# Nanobody mutations against phosphopantetheine adenylyltransferase

Target, phosphopantetheine adenylyltransferase: MKRAVYAGSFDPITNGHIDVVERSLRFLDRIVIAVSRNPAKNPLFTVKERVSLIRSVFDGRDEIEVTTFDGLLVDFLDRIGIPLIIRGLRAVSDFEYEFQMALTNRKLRPSTDTLFLMPGQQYFYVSSSVVKEIAALGGSISCFVPAQVEQALKRKLHTVRGGYACRHRNDGTQRAGSARTGTAGNCGSRR

Starting nanobody, numbered sequentially along the chain: QVQLQESGGGSVQAGGSLRLSCVASGSDFRVLLMDWYRQAPGKQRELVAGIFADGVTDYGDFVKGRFTISRDNAKNTVYLQMDSLKPEDTAVYYCAAIIRPRGEDPRLYWGHGTQVTVSS

Folding the sequences together gives this model.
Amino acid sequence: MKRAVYAGSFDPITNGHIDVVERSLRFLDRIVIAVSRNPAKNPLFTVKERVSLIRSVFDGRDEIEVTTFDGLLVDFLDRIGIPLIIRGLRAVSDFEYEFQMALTNRKLRPSTDTLFLMPGQQYFYVSSSVVKEIAALGGSISCFVPAQVEQALKRKLHTVRGGYACRHRNDGTQRAGSARTGTAGNCGSRR
Amino acid sequence: QVQLQESGGGSVQAGGSLRLSCVASGSDFRVLLMDWYRQAPGKQRELVAGIFADGVTDYGDFVKGRFTISRDNAKNTVYLQMDSLKPEDTAVYYCAAIIRPRGEDPRLYWGHGTQVTVSS
């Protein structure tokens, strides 16, 4: 059974993260999504909320397990007997950091290896930080996150700021002329 | 088609209690997230409480422990127990849910609302 760990903050999970999970399952039988309990700078969602969101995204998927960890990732990998780390790779600056982390993890646990996966081109610049920033400014994020994540963001930003209204996405702006075709191209576009 | 229906609204005196219910109905769907929102005249709609399928909850700051959200997954129903009601809680209360119909992506559904009136 081929298994790997996809670890991160997921504050919140985005379509970029989801795409990496789906791509990894082309090579793997199972994936463990491990939400870090380590302190983050200014988290929007609690660890429990992040886990709940991820579970709702992958509802009904037995090949996907969602859990948490704290401390060193390699110690977690050792505890659960999984030697493989999945990382998404989106930008050149991220590559230098990810390379250093992969080397460090292997030095700490020599049996550990890291697989890097690039998300689809449409998600290359999608990050939790960008999504949160767009949403805080009242912009549409439906192209970047699933519906339950979008709703959860609206809840949190309204609670955090007290001023932002939840905005229902309807009518013509959701049909902007993006390059999407067929049934897959729904975001900001039709058909 | 999936529909949401609120019930349990009404008039009460300050300090009183009400229990709102919201039922999701239709064929072959899963409820992922359920929320209560409220909107007073001339004001923006605001979160009252939300609950995930696994029971994790969130509350608006103004709730201050007075309201409790719960859900019965077997009945696709969410409840809002509202205690220690104040005149400023007067609003239309809306149920909102993220629901996945069989074979489709999850979508946001809104109920029609139920009036809560708290007299001093």

All structures and changes in binding described here are computational predictions, not experimental observations.

## Round 1: R30K/G50W

The starting nanobody is the first baseline. Its Arg30, in CDR1, forms a salt bridge with target Asp59, and its Gly50, in CDR2, grazes target Arg155. The pair of mutations is strongly disfavored by the calculation and is discarded.

No reliable pose emerges. Lysine keeps the positive charge, so the likelier problem is fitting tryptophan into a space left by glycine, although neither mutation is tested alone.

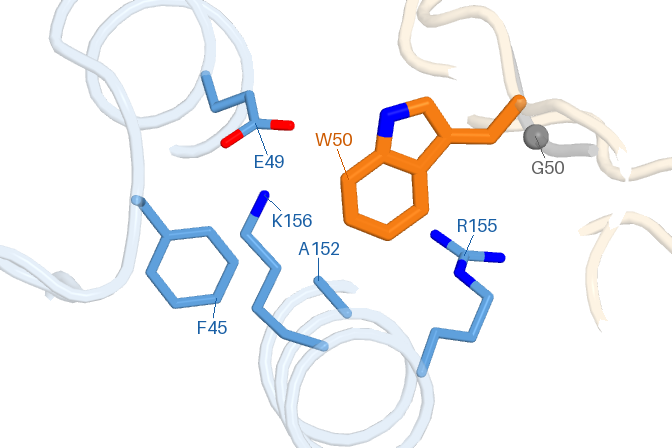
G50W near target Ala152, Arg155 and Lys156, with the old side chain in gray, the new one in orange and target residues in blue. Throughout, dashed lines are the polar contacts of just the one model drawn; a bond that most other predictions lack is treated as absent in the text.

## Round 2: R30Y/L108Y

Tyrosines replace Arg30, the partner of target Asp59, and CDR3 Leu108, which rests against target Gln151. Predicted affinity is much lower, and the baseline stands.

The model cannot place this variant with confidence. Tyrosine cannot supply the salt bridge at position 30, and its ring may be too large at 108.

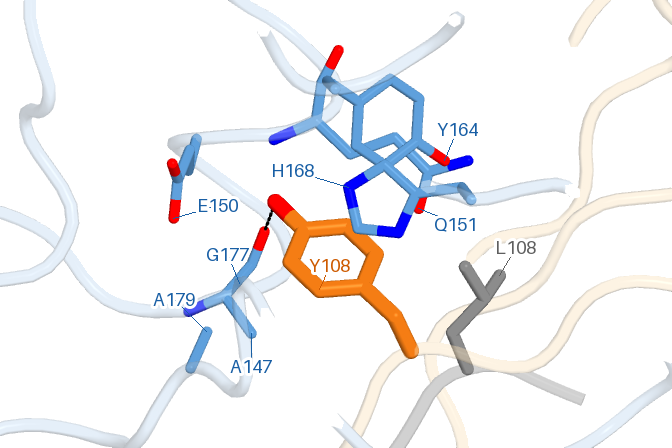
L108Y near target Ala147, Glu150 and Gln151.

## Round 3: G50T/F52I

Both mutations fall in CDR2, where Gly50 lies at the edge of target Arg155 and Phe52 packs against target Ser52 and Leu53. The variant underperforms badly in silico and is dropped.

Its binding mode is uncertain. Threonine may crowd position 50, while isoleucine may fail to cover the helix surface as the flat phenyl ring does.

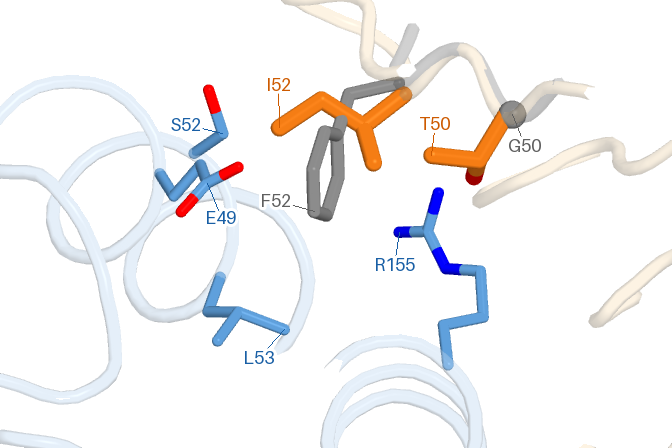
G50T/F52I overlaid on the baseline pose, with target Glu49, Ser52, Leu53 and Arg155.

## Round 4: D35S/D58N

CDR1 Asp35 hydrogen-bonds to target Gln151 and both packs and forms a salt bridge with Arg155. CDR2 Asp58 pairs with target Lys156 but also sits near the like charge of Glu49. Neutralizing both aspartates is predicted to destabilize the complex, so neither change is kept.

No dependable pose is found. The loss of the salt bridges plausibly outweighs any relief of repulsion near Glu49.

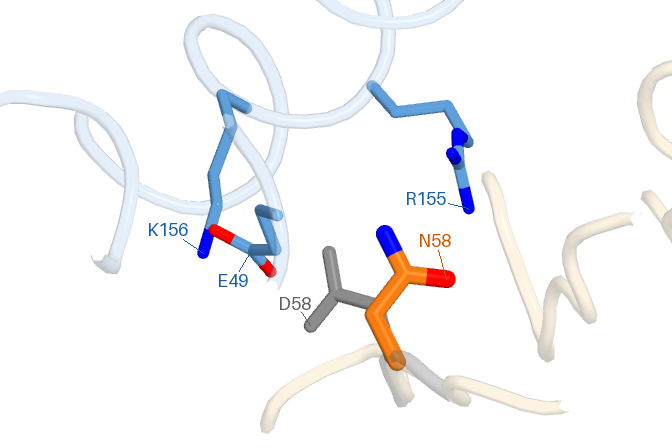
D58N overlaid on the baseline pose, with target Glu49, Arg155 and Lys156.

## Round 5: G50W/D58H

Tryptophan again replaces Gly50 beside target Arg155, and histidine replaces Asp58 between target Glu49 and Lys156. By the model, this nanobody is far less likely to bind, and the baseline is unchanged.

The pose is unresolved. Every variant that enlarges Gly50 has fared poorly, which suggests little room there, though each carries a second mutation.

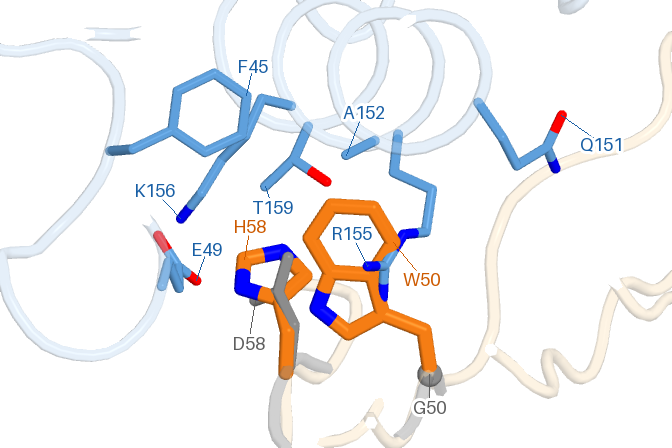
G50W/D58H overlaid on the baseline pose, with target Glu49, Ala152, Arg155 and Lys156.

## Round 6: L33D/I98Y

CDR1 Leu33 lightly touches target Gln148, Gln151 and Arg155. CDR3 Ile98 packs on the same helix at Ala147, Gln148 and Gln151. The calculation heavily disfavors the variant, which is set aside.

It yields no trustworthy complex. Aspartate may be costly to bury in place of leucine, and tyrosine may overfill the space that isoleucine occupies.

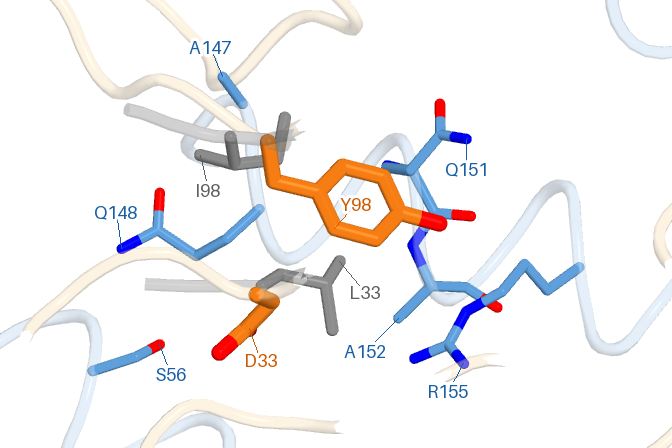
L33D/I98Y overlaid on the baseline pose, with target Ala147, Gln148, Gln151 and Arg155.

## Round 7: L32S/D105Q

CDR1 Leu32 packs against target Asp59, while CDR3 Asp105 has no persistent target contact. Predicted affinity is much higher, and this variant becomes the baseline.

Ser32 only brushes target Ser56 and Gln148, and Gln105 still has no steady partner. The pose shifts, so that binder Leu33 packs on Gln148 and Ala152, and binder Pro106 on Gln148. Binder Val56 loses its packing on Lys48, and Arg100 its salt bridge with Asp59. A smaller residue at 32 may let the nanobody settle against the Gln148 helix, but the charge removed at 105 could also contribute.

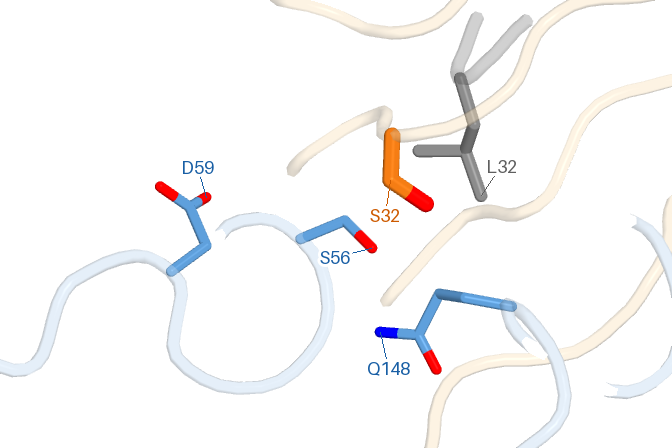
L32S with target Ser56, Asp59 and Gln148.

## Round 8: D35K/I51M

Asp35 holds target Gln151 and Arg155 through its hydrogen bond and salt bridge, and CDR2 Ile51 just reaches Arg155. These mutations are predicted to destabilize the complex severely and are not retained.

The model finds no convincing placement. Lysine puts a positive charge beside Arg155, a likely source of repulsion, and the methionine's effect cannot be separated from it.

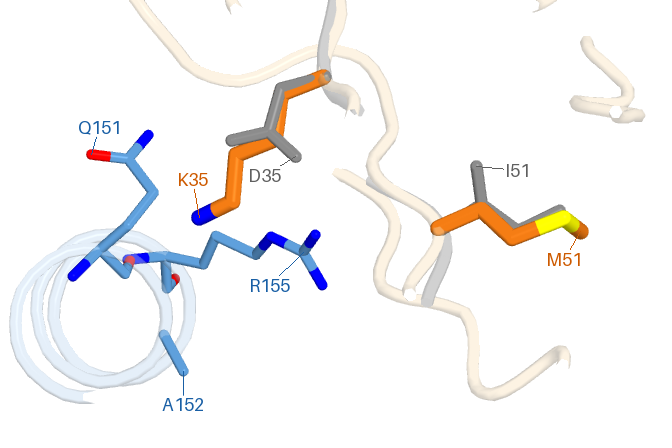
D35K/I51M overlaid on the baseline pose, with target Gln151, Ala152 and Arg155.

## Round 9: R30S/P106S

Serines replace Arg30, still paired with target Asp59, and CDR3 Pro106, which lies against target Gln148. In silico, the variant falls far short of the baseline, which stays.

Ser30 has no lasting contact, and Ser106 merely skims Ala147 and Gln148. The pose moves, bringing binder Arg107 against target Thr181. That contact apparently cannot make up for the lost salt bridge and weaker packing.

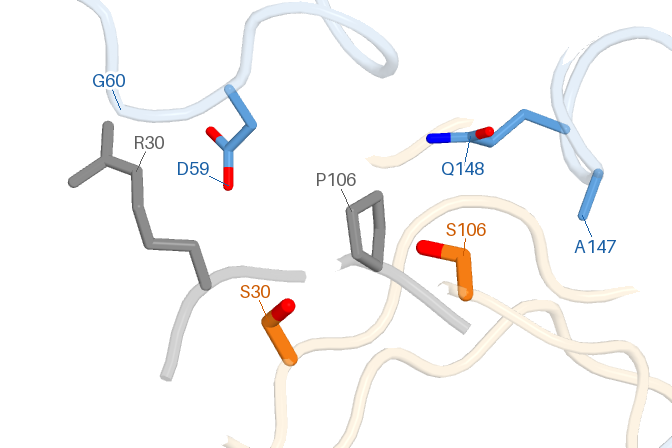
R30S/P106S with target Asp59, Ala147 and Gln148.

## Round 10: L33M/P106Y

Leu33 now packs on target Gln148, Gln151, Ala152 and Arg155, and Pro106 on Gln148. The double mutant is favored by the calculation and is carried forward.

Met33 and Tyr106 touch the same residues as their predecessors, so the contacts alone do not explain the gain. Flexible methionine may fit the helix more closely, or tyrosine may offer Gln148 a broader surface.

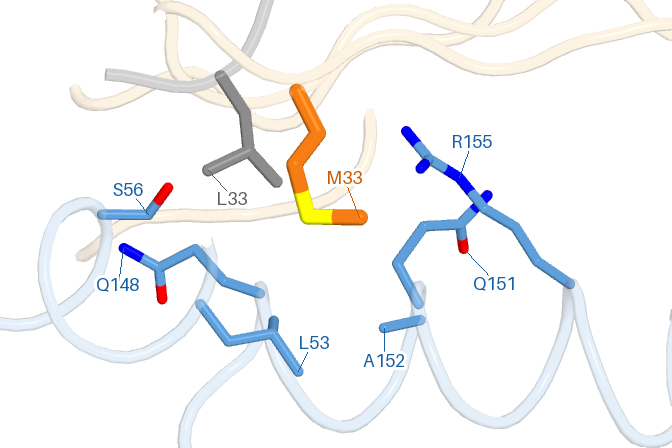
L33M with target Gln148, Gln151, Ala152 and Arg155.

## Round 11: S32G/I98L

Ser32 makes glancing contact with target Ser56 and Gln148, and Ile98 packs on Ala147, Gln148 and Gln151. Predicted affinity is lower, so the baseline keeps both residues.

Gly32 has no steady contact, whereas Leu98 retains the isoleucine's partners. The pose shifts and binder Tyr106 comes away from Gln148. Either a looser CDR1 or leucine's different branching could underlie that movement.

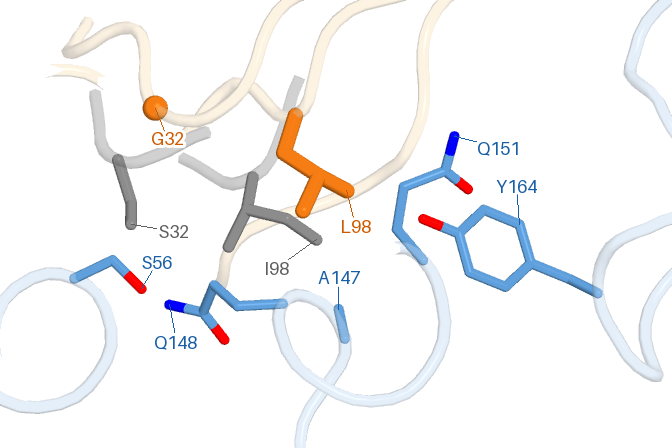
S32G/I98L with target Ser56, Ala147, Gln148 and Gln151.

## Round 12: D35V/Y106N

Valine replaces Asp35, the partner of target Gln151 and Arg155, and asparagine replaces Tyr106 on target Gln148. The model rates binding as much less likely, and the variant is rejected.

No pose is well supported. Valine can make neither of the aspartate's polar interactions, and asparagine offers less packing surface than tyrosine, so both may contribute.

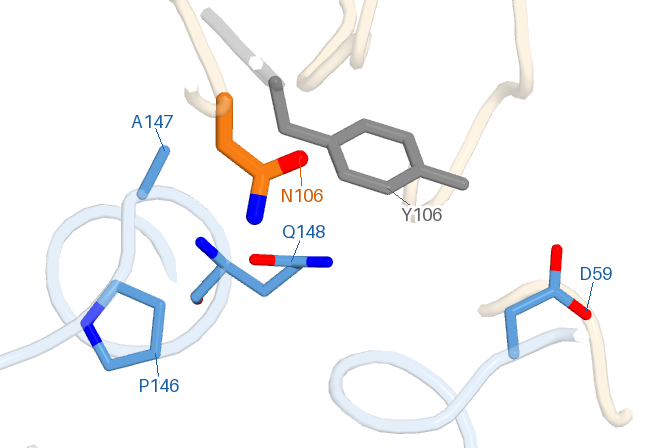
Y106N overlaid on the baseline pose, with target Asp59, Ala147 and Gln148.

## Round 13: Y106G/L108M

In CDR3, Tyr106 packs on target Gln148, while Leu108 only grazes Gln151, Lys154, Gly177 and Arg180. The pair underperforms in silico and is not adopted.

Gly106 barely reaches Ala147. In the shifted pose, Met108 packs on Gln151 and binder Arg100 hydrogen-bonds to the backbone of target Asp59. These gains seem too small to offset the missing ring and a probably more flexible loop.

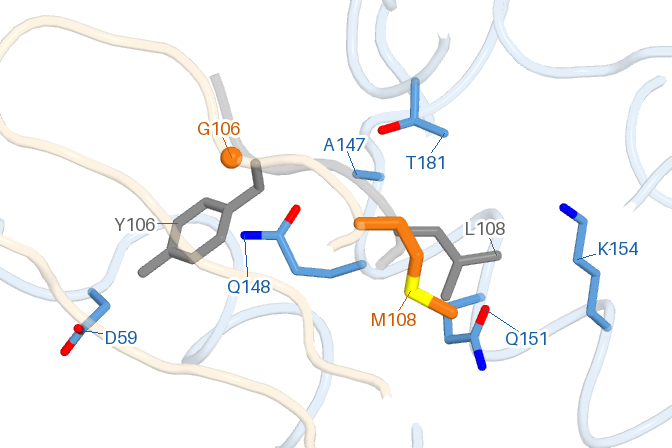
Y106G/L108M with target Asp59, Ala147, Gln148 and Gln151.

## Round 14: S32R/Y106F

Arginine replaces Ser32, on the margin of target Ser56 and Gln148, and phenylalanine replaces Tyr106 against Gln148. A large destabilization of the complex is predicted, leaving the baseline in place.

The variant has no reliable pose. Arginine may be too bulky for position 32, consistent with the earlier gain when leucine gave way to serine. Losing the tyrosine hydroxyl could also matter.

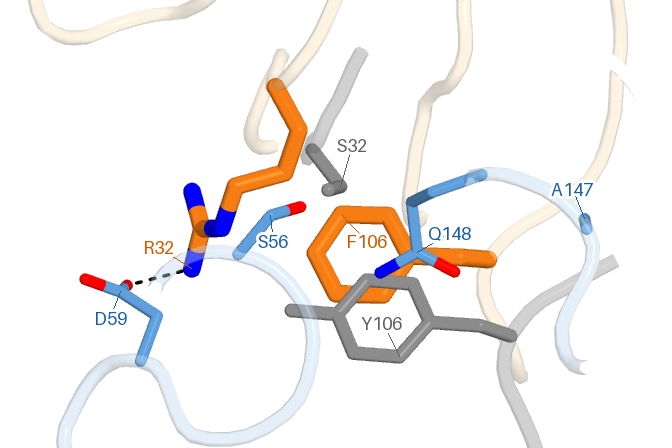
S32R/Y106F with target Ser56, Asp59, Ala147 and Gln148.

## Round 15: D35Y/R107T

Asp35 engages target Gln151 and Arg155, and CDR3 Arg107 rests on target Thr181. Predicted affinity drops sharply, and both mutations are discarded.

The model cannot settle on a complex. Serine, lysine, valine and tyrosine at 35 have all accompanied losses. None is tested alone, but together they point to a need for the carboxylate beside Arg155.

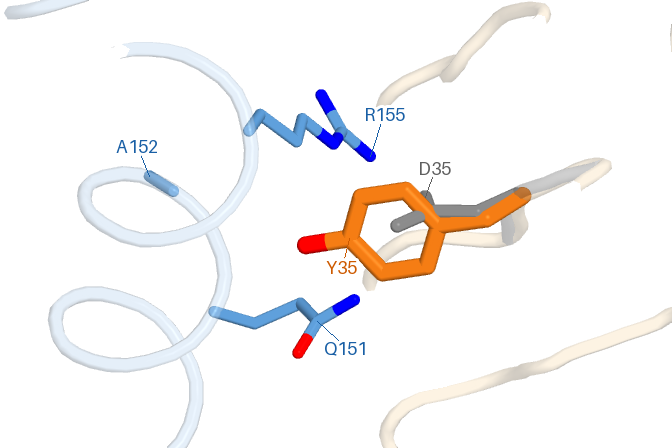
D35Y overlaid on the baseline pose, with target Gln151, Ala152 and Arg155.

## Round 16: D58T/L108S

In the current baseline, Asp58 sits near the like charge of target Glu49, without its original salt bridge to Lys156. Leu108 lightly touches target Gln151, Lys154, Gly177 and Arg180. The variant outperforms the baseline in silico and replaces it.

Thr58 hydrogen-bonds to Glu49, and Ser108 just brushes Gln151. Binder Phe52 gains packing on Glu49, and Asp35 on Arg155. Trading repulsion for a hydrogen bond is a plausible cause, though Ser108 may share the credit. Asparagine and histidine also removed the charge at 58, but in an earlier pose and alongside mutations at 35 or 50 that may have masked any benefit.

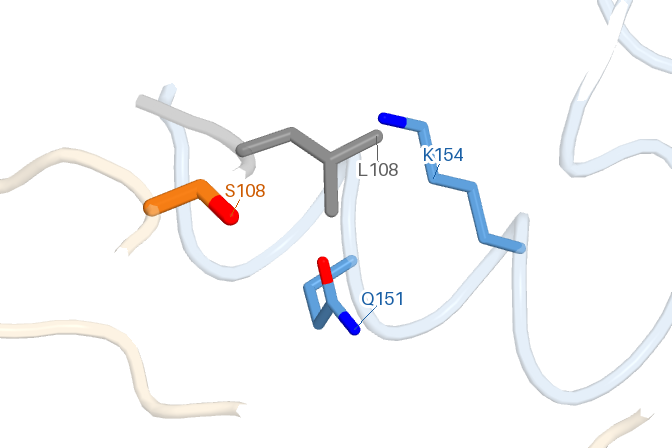
L108S with target Gln151 and Lys154.

## Final design

The best design carries L32S/L33M/D58T/D105Q/Y106 in place of Pro106, together with L108S. Its interface is modelled with confidence, and its predicted affinity is much higher than that of the starting nanobody.

Final sequence: QVQLQESGGGSVQAGGSLRLSCVASGSDFRVSMMDWYRQAPGKQRELVAGIFADGVTTYGDFVKGRFTISRDNAKNTVYLQMDSLKPEDTAVYYCAAIIRPRGEQYRSYWGHGTQVTVSS

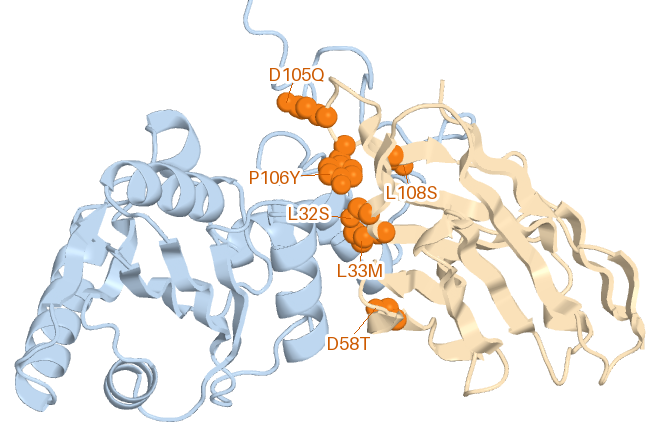
The final complex, with the target in pale blue, the nanobody in pale orange and side chains that differ from the start as orange spheres.

## What the target wants from a binder

The predictions favor a binder that spans two target helices, around Ser52 and Gln151, and reaches the loop residue Asp59. On the Gln151 helix, binder Asp35 supplies a short acidic side chain for Arg155 and Gln151. Framework Tyr37 hydrogen-bonds to Gln151, Leu47 packs on Arg155, and the Ile51 backbone hydrogen-bonds to Arg155. Medium-sized hydrophobic residues, Met33 and Ile98, cover the stretch from Ala147 to Arg155.

On the other helix, the model favors the ring of binder Phe52 against Glu49, Ser52 and Leu53, with Val56 packing alongside and Asp54 hydrogen-bonding to Ser52. A small neutral hydrogen-bond donor, Thr58, suits target Glu49. Target Asp59 takes a salt bridge from binder Arg30 and, in the final model, a hydrogen bond from Tyr106, which also packs on Gln148. Serine suits the peripheral binder positions 32 and 108.

The calculations argue against replacing Arg30 or Asp35, enlarging Gly50, putting bulk at 32 or 98, placing a charge at 33, or giving up Tyr106. Because every mutation was made in a pair, these preferences are inferences, best supported where several variants agree.